The target is a glutaredoxin family protein from Cystobacterineae, possibly a single domain of it.

Target sequence: MKVDIYSKPSCSLCDEAIDVVERVRARIPFELRIISILEDPAAMMAWRYDIPVVVMDGEPAFKHRVDEAAFEARLRRG

Starting antibody Fv, numbered sequentially along each chain: VH: QVQLVESGGGVVRPGRSLRLSCAASGFTFSDNRMNWVRQAPGKGLEWVAYIRSSGSPGYYRDSVKGRFTISRDDSKNTLYLQMNSLRTEDTAVYYCARGERDVDSGGIYYYKIDVWGLGTTVTVSS VL: DIVMTQSPLSLSVTPGEPASISCRSSQSLLYTEDNNMLDWYLQKPGHSPQLLIYLASNRDSGVPDRFSGSGSGTEYTLKISRVEAEDVGVYYCMQQVERPYTFGQGTKLEIK

Computed backbone of the complex, before any changes:
């Protein structure tokens, strides 16, 4: 499972989402990347109003907030 | 008008191959998962495989794993199913179905299987 | 694999009367505390399946309000408040909480 979190600097919701994802990652290993939309024009076009966006195996899975239980369930569900 | 049209079905002997195609129109193909679902004569529905909007294969049911390959070409708005080493139990109508990307009020994305094609018939017999 | 069990497998209904179809899963279909990955389909004779209800209780666009879905966890119900002739066909429940995605065996609805 590959997990990408699209974010930007000084984003409180992004920090919260990253904390949830990292908490799960401590228990269940997966690849994680944190990507700034400021450095990715395609992501800026796609998600500037939706960040944080959690993308799992190349598909968007969560926006704005991440429910920890739902994230774990998505890891199983695909 | 959202539309899915399957083709490539036919009558073949066991051990042979077929390639199914599904031409999509009326929606942003690249935003959606795509599914193959089959229905044996007089039987219920059986999910076969899906492919992610990213183009990576999501999953295959065990009975087809290693024999079937799902793929997509977003530039042609087309979904494919390569079916190798066909068996009599693969005899079915094969439906192409859209996994429409949606999001709930809590910000959780899901892919509902909402639009189905008319199906293409695959018959595997000796 | 999650086994989906429908009952009844067949029913005959007088036009204008209600109908109820049950679906039980071998495991919980919850993906959040409040949401369930259970969908309902109708396959009319000679047609491909059409989505009726998604996430247990939401009607798909264009589906008449006489169709309603309910349930949680492992038990789900599709209700038709007043059956019409166009409702004839085979109804399937399906889960998307765990791969492989699985359907119930189907419930055939006929008009008396």
């Amino acid at each position: 499972m590959k997990v990408d979190i699209y974010s930007k600097p000084s984003c409180s919701l992004c920090d919260e989402a990253i904390d949830v994802v990292e908490r799960v990652r401590a228990r269940i290993p997966f690849e994680l990347r944190i990507i700034s939309i400021l450095e990715d024009p395609a992501a800026m076009m796609a998600w500037r109003y939706d960040i944080p966006v959690v993308v799992m195996d190349g598909e968007p899975a969560f926006k704005h907030r991440v429910d920890e239980a739902a994230f774990e369930a998505r890891l199983r569900r695909g | 008008q959202v539309q899915l049209v399957e083709s490539g079905g036919g009558v073949v002997r066991p051990g042979r191959s077929l390639r199914l195609s599904c031409a999509a129109s009326g929606f942003t193909f690249s935003d959606n998962r795509m599914n193959w679902v089959r229905q044996a004569p007089g039987k219920g529905l059986e999910w076969v495989a899906y492919i992610r909007s990213s183009g990576s294969p999501g999953y295959y049911r065990d009975s087809v794993k290693g024999r079937f390959t799902i793929s997509r070409d977003d530039s042609k708005n087309t979904l494919y199913l390569q079916m190798n080493s066909l068996r009599t139990e693969d005899t079915a109508v094969y439906y192409c179905a859209r996994g429409e990307r949606d999001v709930d009020s809590g910000g959780i994305y899901y892919y509902k299987i909402d639009v189905w094609g008319l199906g293409t018939t695959v018959t595997v017999s000796s | 694999d999650i086994v989906m069990t429908q009952s009844p497998l067949s029913l005959s209904v007088t036009p204008g009367e209600p109908a109820s179809i049950s679906c039980r899963s071998s495991q919980s279909l919850l993906y959040t505390e409040d949401n369930n990955m259970l969908d309902w389909y109708l396959q009319k004779p000679g047609h491909s399946p059409q989505l009726l209800i998604y996430l247990a209780s939401n009607r798909d666009s264009g589906v008449p309000d006489r169709f309603s879905g309910s349930g949680s966890g492992t038990e789900y119900t599709l209700k038709i408040s007043r059956v019409e002739a166009e409702d004839v066909g085979v109804y399937y429940c399906m889960q998307q909480v765990e791969r492989p995605y699985t359907f119930g065996q189907g419930t055939k609805l006929e008009i008396k």

Every structure and binding outcome described here is computed rather than measured.

## Variant 1

VH serine 56 to arginine is paired with VH tyrosine 109 to leucine. Ser56 only grazes target Asp57, while Tyr109 lies along the target strand from Pro60 to Lys63 and hydrogen-bonds to target Ala61 and Arg74.

Swapped into the starting parent sequence, the pair severely impairs predicted binding. No reliable binding geometry emerges. Losing the broad aromatic contact is a plausible cause, though neither replacement is tested alone.

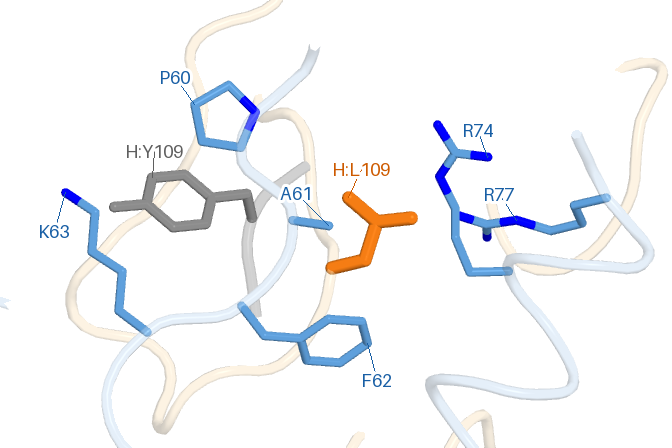
VH tyrosine 109 to leucine beside target Pro60 to Lys63, with the old side chain gray, the new one orange and target residues blue. Only one of the repeated predictions is pictured each time, with dashes for its possible hydrogen bonds; some don't hold up in repeat predictions, and the text doesn't count them.

## Variant 2

VH serine 53 to arginine replaces a small residue that hydrogen-bonds to target Glu59 through both backbone and side chain.

Swapping it in is expected to leave a far weaker binder, and the complex becomes uncertain. Arginine looks like a natural partner for glutamate, but it is probably too bulky to preserve serine's close hydrogen bonds.

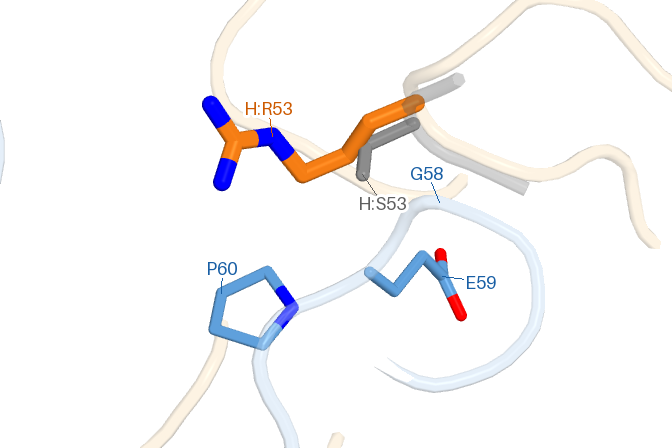
VH serine 53 to arginine, overlaid on the parent pose near target Glu59.

## Variant 3

VH serine 54 to glutamate comes with VL arginine 99 to phenylalanine. Ser54 hydrogen-bonds to the target backbone at Asp57 and touches Gly58; Arg99 rests against target Arg77 and bonds to its backbone.

Together, the replacements decrease predicted affinity. The new contacts cannot be placed reliably, but lost hydrogen bonds or repulsion from target Asp57 could contribute.

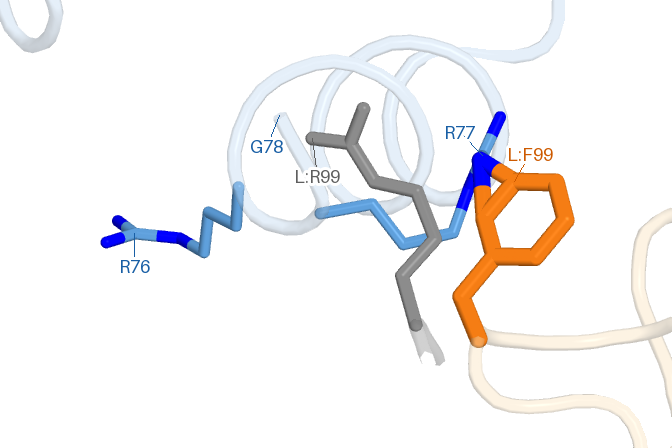
VL arginine 99 to phenylalanine beside target Arg76, Arg77 and Gly78.

## Variant 4

This variant combines VL tyrosine 31 to tryptophan with VL valine 97 to aspartate. Tyr31 skims target Ala70, Ala73 and Arg77, and Val97 just reaches that same arginine.

The pair boosts modelled binding and becomes the parent sequence. VL Trp31 settles against target Ala73, Arg74 and Gly78, while VL Asp97 forms a salt bridge with target Arg77. Elsewhere, VH Arg52 gains a salt bridge to target Glu59, and VH Arg33 loses both a hydrogen bond to target Gly78 and a like-charge encounter with target Arg74. Fuller packing and better charge pairing may both help.

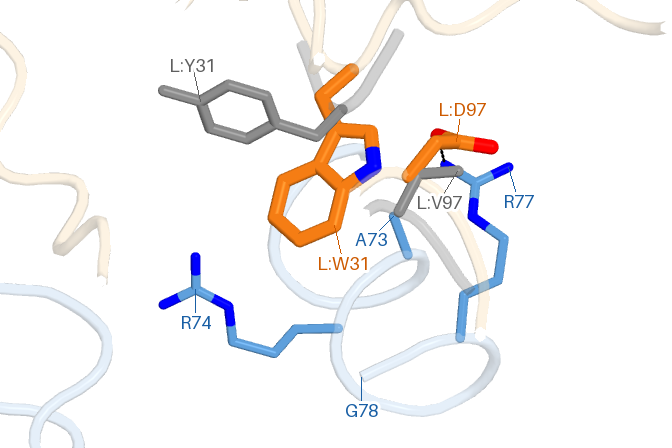
VL tyrosine 31 to tryptophan and valine 97 to aspartate, with target Ala73, Arg74, Arg77 and Gly78.

## Variant 5

VH isoleucine 108 to phenylalanine accompanies VL tyrosine 101 to phenylalanine. Ile108 sits against target Phe62, and Tyr101 brushes target Gly78.

Swapping these in leaves a binder predicted to be about as good, and neither is kept. VH Phe108 adds contact with target Ala70, but VL Phe101 has no steady partner, and VH Arg52 and Ser53 each lose an interaction with target Glu59. Gains and losses may cancel.

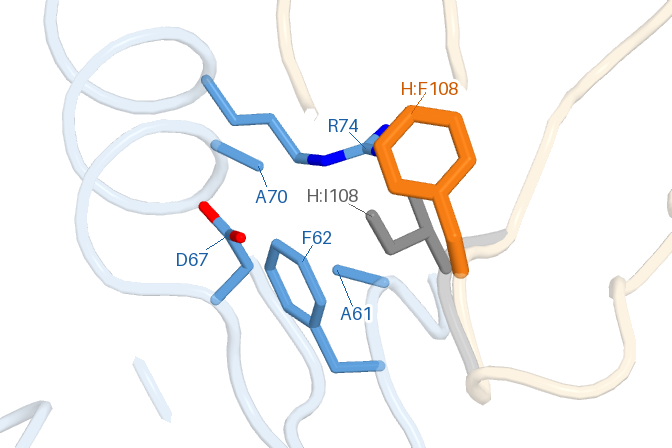
VH isoleucine 108 to phenylalanine near target Phe62 and Ala70.

## Variant 6

The replacements are VH arginine 33 to histidine and VH arginine 101 to tyrosine. Arg33 forms a salt bridge with target Glu59, and Arg101 leans on target Pro60.

Computed affinity falls sharply, with no dependable pose. Histidine is shorter and mostly neutral, so it probably cannot keep the bridge, although the tyrosine may also hurt.

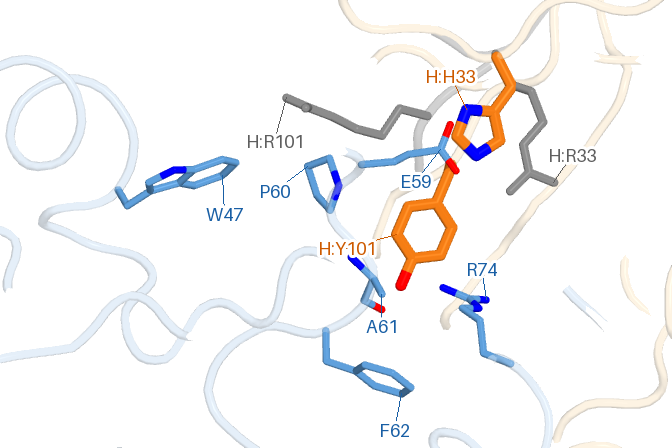
VH arginine 33 to histidine and arginine 101 to tyrosine, overlaid on the parent pose near target Glu59 and Pro60.

## Variant 7

VH tyrosine 111 to aspartate joins VL aspartate 97 to threonine. Tyr111 lies against target Glu59 and hydrogen-bonds to the neighbouring Pro60 backbone; Asp97 pairs with target Arg77.

In the parent sequence, these changes greatly impair predicted binding. The geometry is unresolved, but placing an acid beside target Glu59 and removing a salt bridge could each be costly.

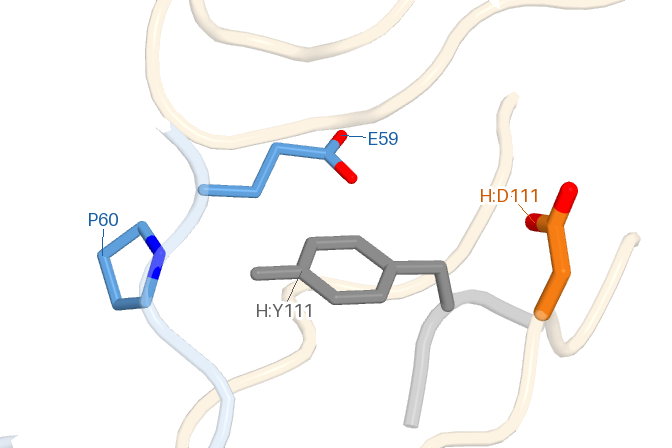
VH tyrosine 111 to aspartate beside target Glu59 and Pro60.

## Variant 8

VH arginine 33 to tyrosine and VL arginine 99 to threonine replace the partners of target Glu59 and the target Arg77 backbone, respectively.

The swap is expected to leave a much weaker binder. No convincing complex forms in the prediction, perhaps because neither neutral side chain reproduces arginine's polar contacts.

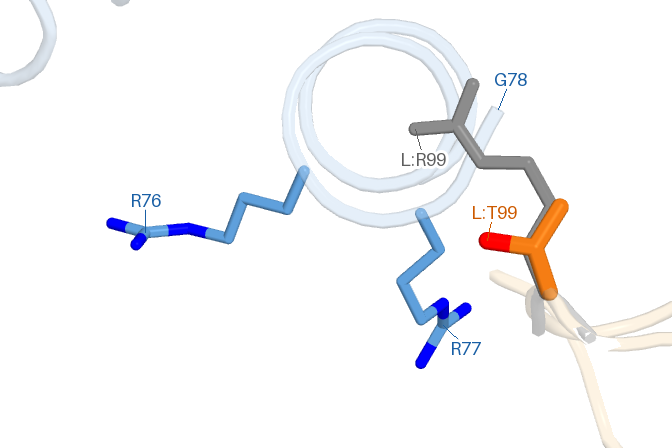
VL arginine 99 to threonine, overlaid on the parent pose near target Arg77.

## Variant 9

VH arginine 33 to lysine comes with VL tryptophan 31 to valine. Arg33 bridges to target Glu59, while Trp31 covers target Ala73, Arg74 and Gly78.

The replacements greatly decrease modelled affinity and leave the pose uncertain. Lysine keeps the charge but lacks arginine's flat, hydrogen-bonding head, and valine offers less surface than tryptophan. Either could matter.

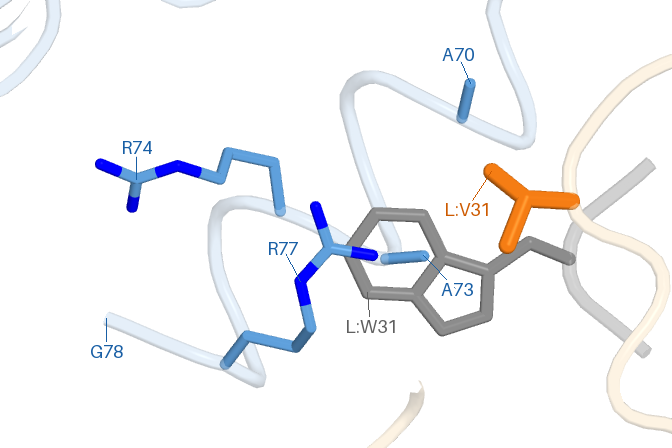
VL tryptophan 31 to valine near target Ala73, Arg74 and Gly78.

## Variant 10

VL threonine 32 to serine trims a residue in glancing contact with target Asp67 and Ala70.

The change does not appreciably alter predicted binding, so the parent sequence stays. Serine makes the same faint contacts, suggesting that threonine's methyl group contributes little.

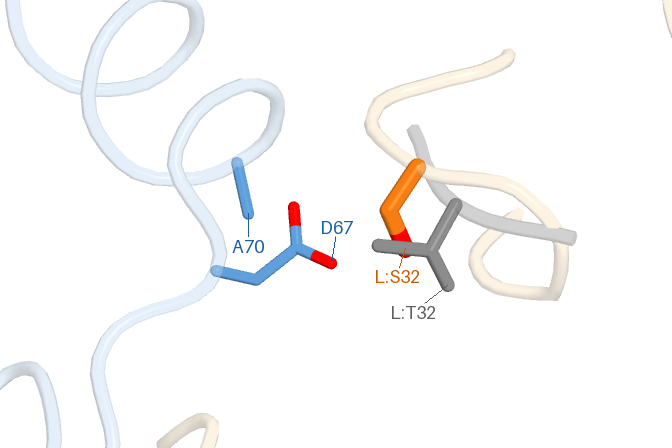
VL threonine 32 to serine near target Asp67 and Ala70.

## Variant 11

VL tryptophan 31 to glutamate now accompanies VL threonine 32 to serine. Trp31 rests on target Ala73, Arg74 and Gly78, and Thr32 grazes target Asp67 and Ala70.

Swapping in both yields a stronger predicted binder, which becomes the parent sequence. VL Glu31 touches target Ala70 and forms a salt bridge with target Arg74, while VL Ser32 remains peripheral. Since the serine alone made little difference, the glutamate's charge pairing probably explains the gain.

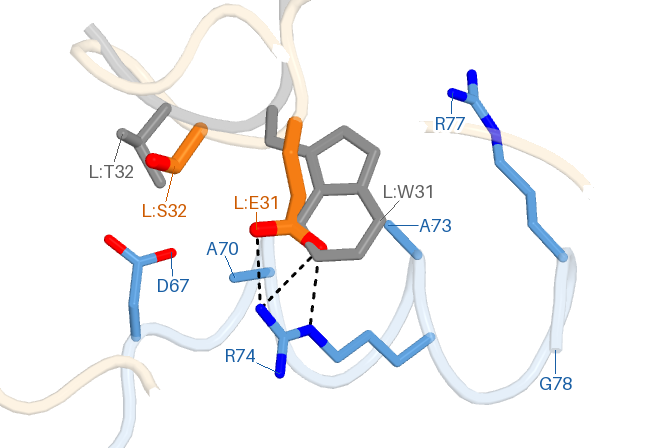
VL tryptophan 31 to glutamate and threonine 32 to serine, with target Asp67, Ala70 and Arg74.

## Variant 12

VH arginine 33 to tryptophan is paired with VH valine 103 to threonine. Arg33 holds its bridge to target Glu59, and Val103 contacts target Lys63.

The pair steeply decreases computed affinity, leaving no trustworthy contacts. Every variant lacking VH Arg33 fares badly, which points to its salt bridge, though each carries a second replacement.

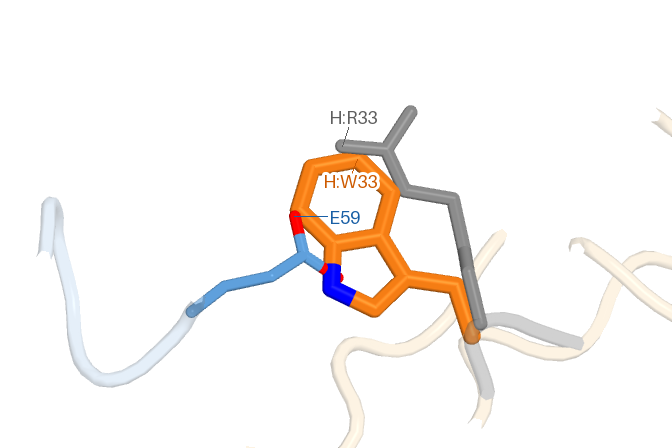
VH arginine 33 to tryptophan, overlaid on the parent pose beside target Glu59.

## Variant 13

VH arginine 52 to glutamate joins VH valine 103 to tryptophan. Arg52 lies against target Asp57 and bridges to target Glu59; Val103 touches target Lys63.

Placed in the parent sequence, they severely impair modelled binding, and no clear pose remains. The reversed charge probably repels the target's acids, and tryptophan may crowd the strand.

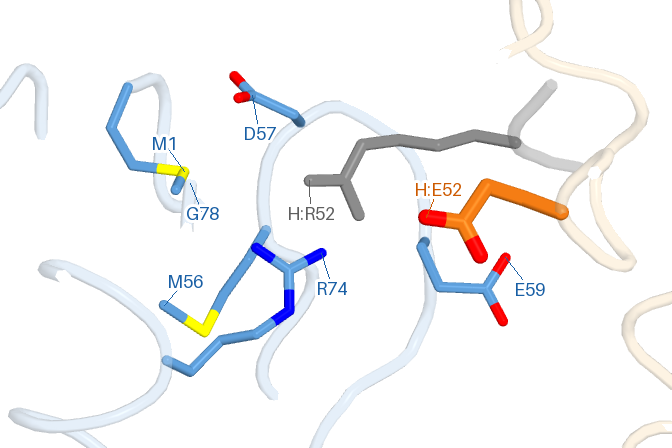
VH arginine 52 to glutamate near target Asp57 and Glu59.

## Variant 14

VH serine 56 to glycine removes a side chain that scarcely reaches target Asp57.

The swap is predicted to leave a stronger binder and is carried into the parent sequence. VH Gly56 makes no lasting target contact, but VH Arg52 and VL Arg99 gain hydrogen bonds to the backbone of target Gly78. The benefit seems indirect, perhaps because glycine lets its loop settle differently.

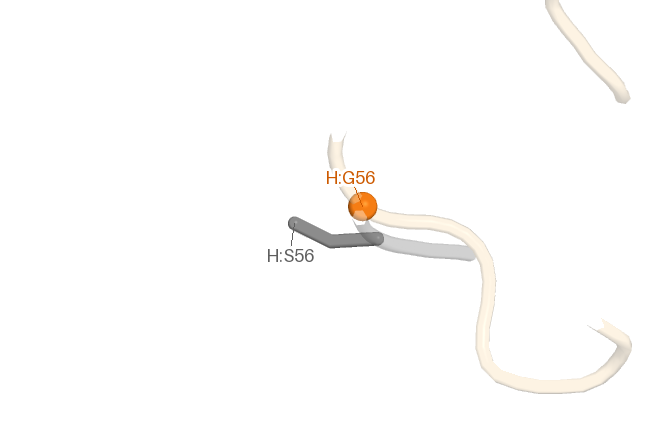
VH serine 56 to glycine, with no target residue close enough to draw.

## Variant 15

VH tyrosine 111 to lysine comes with VL serine 32 to aspartate. Tyr111 engages target Glu59 and Pro60, while Ser32 skims target Asp67 and Ala70.

Predicted affinity drops steeply, and the binding geometry is uncertain. Lysine's charge may be a poor substitute for the ring, and the aspartate may repel target Asp67.

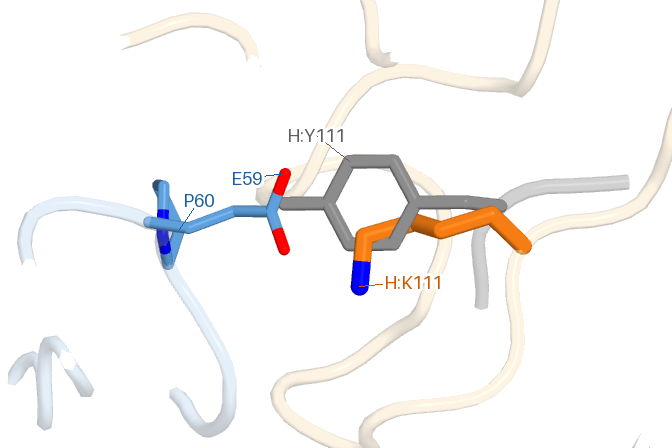
VH tyrosine 111 to lysine, overlaid on the parent pose beside target Glu59 and Pro60.

## Variant 16

VH tyrosine 111 to leucine stands alone, replacing the residue that covers target Glu59 and bonds to the backbone of target Pro60.

This change greatly impairs computed binding, with no reliable complex. Hydrophobic bulk appears insufficient: the site probably needs tyrosine's flat ring, its hydroxyl or both.

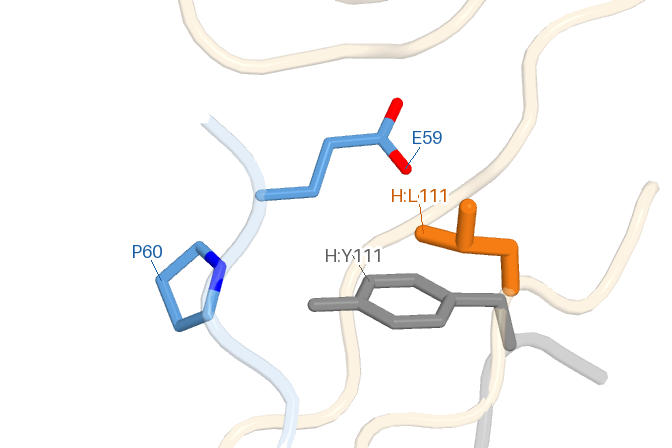
VH tyrosine 111 to leucine beside target Glu59 and Pro60.

## Variant 17

VH isoleucine 108 to asparagine accompanies VL arginine 99 to histidine. Ile108 contacts target Phe62 and Asp67, and Arg99 bonds to the target backbone at Arg77 and Gly78.

The result is expected to bind about equally well and is not kept. VH Asn108 still touches target Phe62, VL His99 retains the bond to target Arg77, and VH Tyr59 picks up target Gly78. These contacts may offset what is lost.

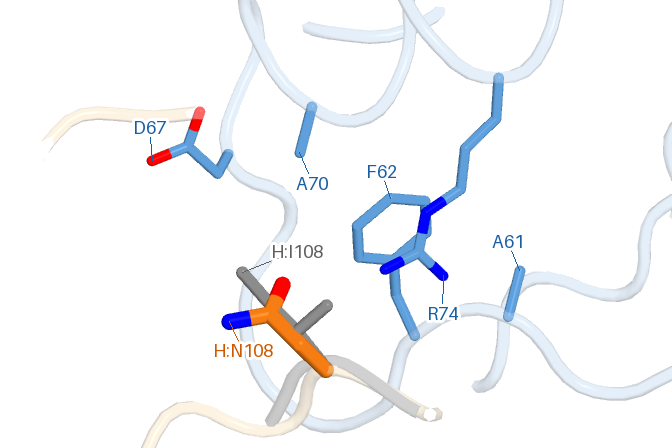
VH isoleucine 108 to asparagine near target Phe62 and Asp67.

## What the predictions favor

The best design is variant 14, carrying VH Gly56 and VL Glu31, Ser32 and Asp97. Its predicted binding is far better than the starting design's, with moderate confidence in the interface.

Final sequence: VH: QVQLVESGGGVVRPGRSLRLSCAASGFTFSDNRMNWVRQAPGKGLEWVAYIRSSGGPGYYRDSVKGRFTISRDDSKNTLYLQMNSLRTEDTAVYYCARGERDVDSGGIYYYKIDVWGLGTTVTVSS VL: DIVMTQSPLSLSVTPGEPASISCRSSQSLLESEDNNMLDWYLQKPGHSPQLLIYLASNRDSGVPDRFSGSGSGTEYTLKISRVEAEDVGVYYCMQQDERPYTFGQGTKLEIK

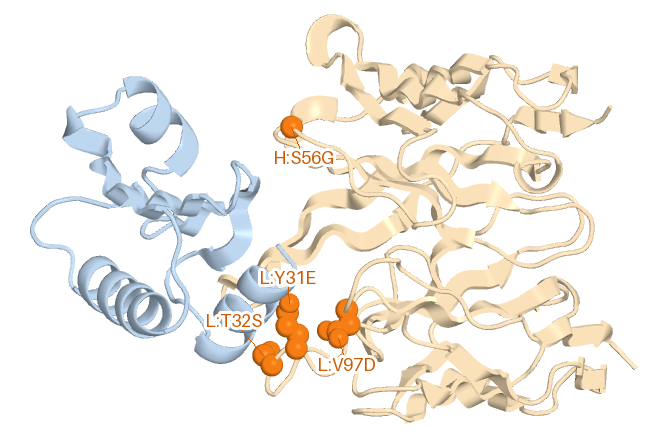
The final complex, with the target pale blue, the binder pale orange and side chains that differ from the start as orange spheres.

The predictions favor matching the target's charges: arginines at VH 33 and 52 for target Glu59, and acids at VL 31 and 97 for the target helix's Arg74 and Arg77. Along the target strand from Glu59 to Lys63, they favor tyrosines at VH 109 and 111, with backbone pairing from VH Gly107 and Tyr109. Small residues suit the loop beside target Asp57: serines at VH 53 and 54, and glycine at VH 56. VL 99 appears to want a hydrogen-bond donor, while VH 108 tolerates varied side chains.

They argue most directly against a bulky arginine at VH 53 or losing VH Tyr111. Paired replacements also suggest avoiding acids near target Asp57 and Glu59, and leaving VH Arg33, Arg52 and Tyr109 in place.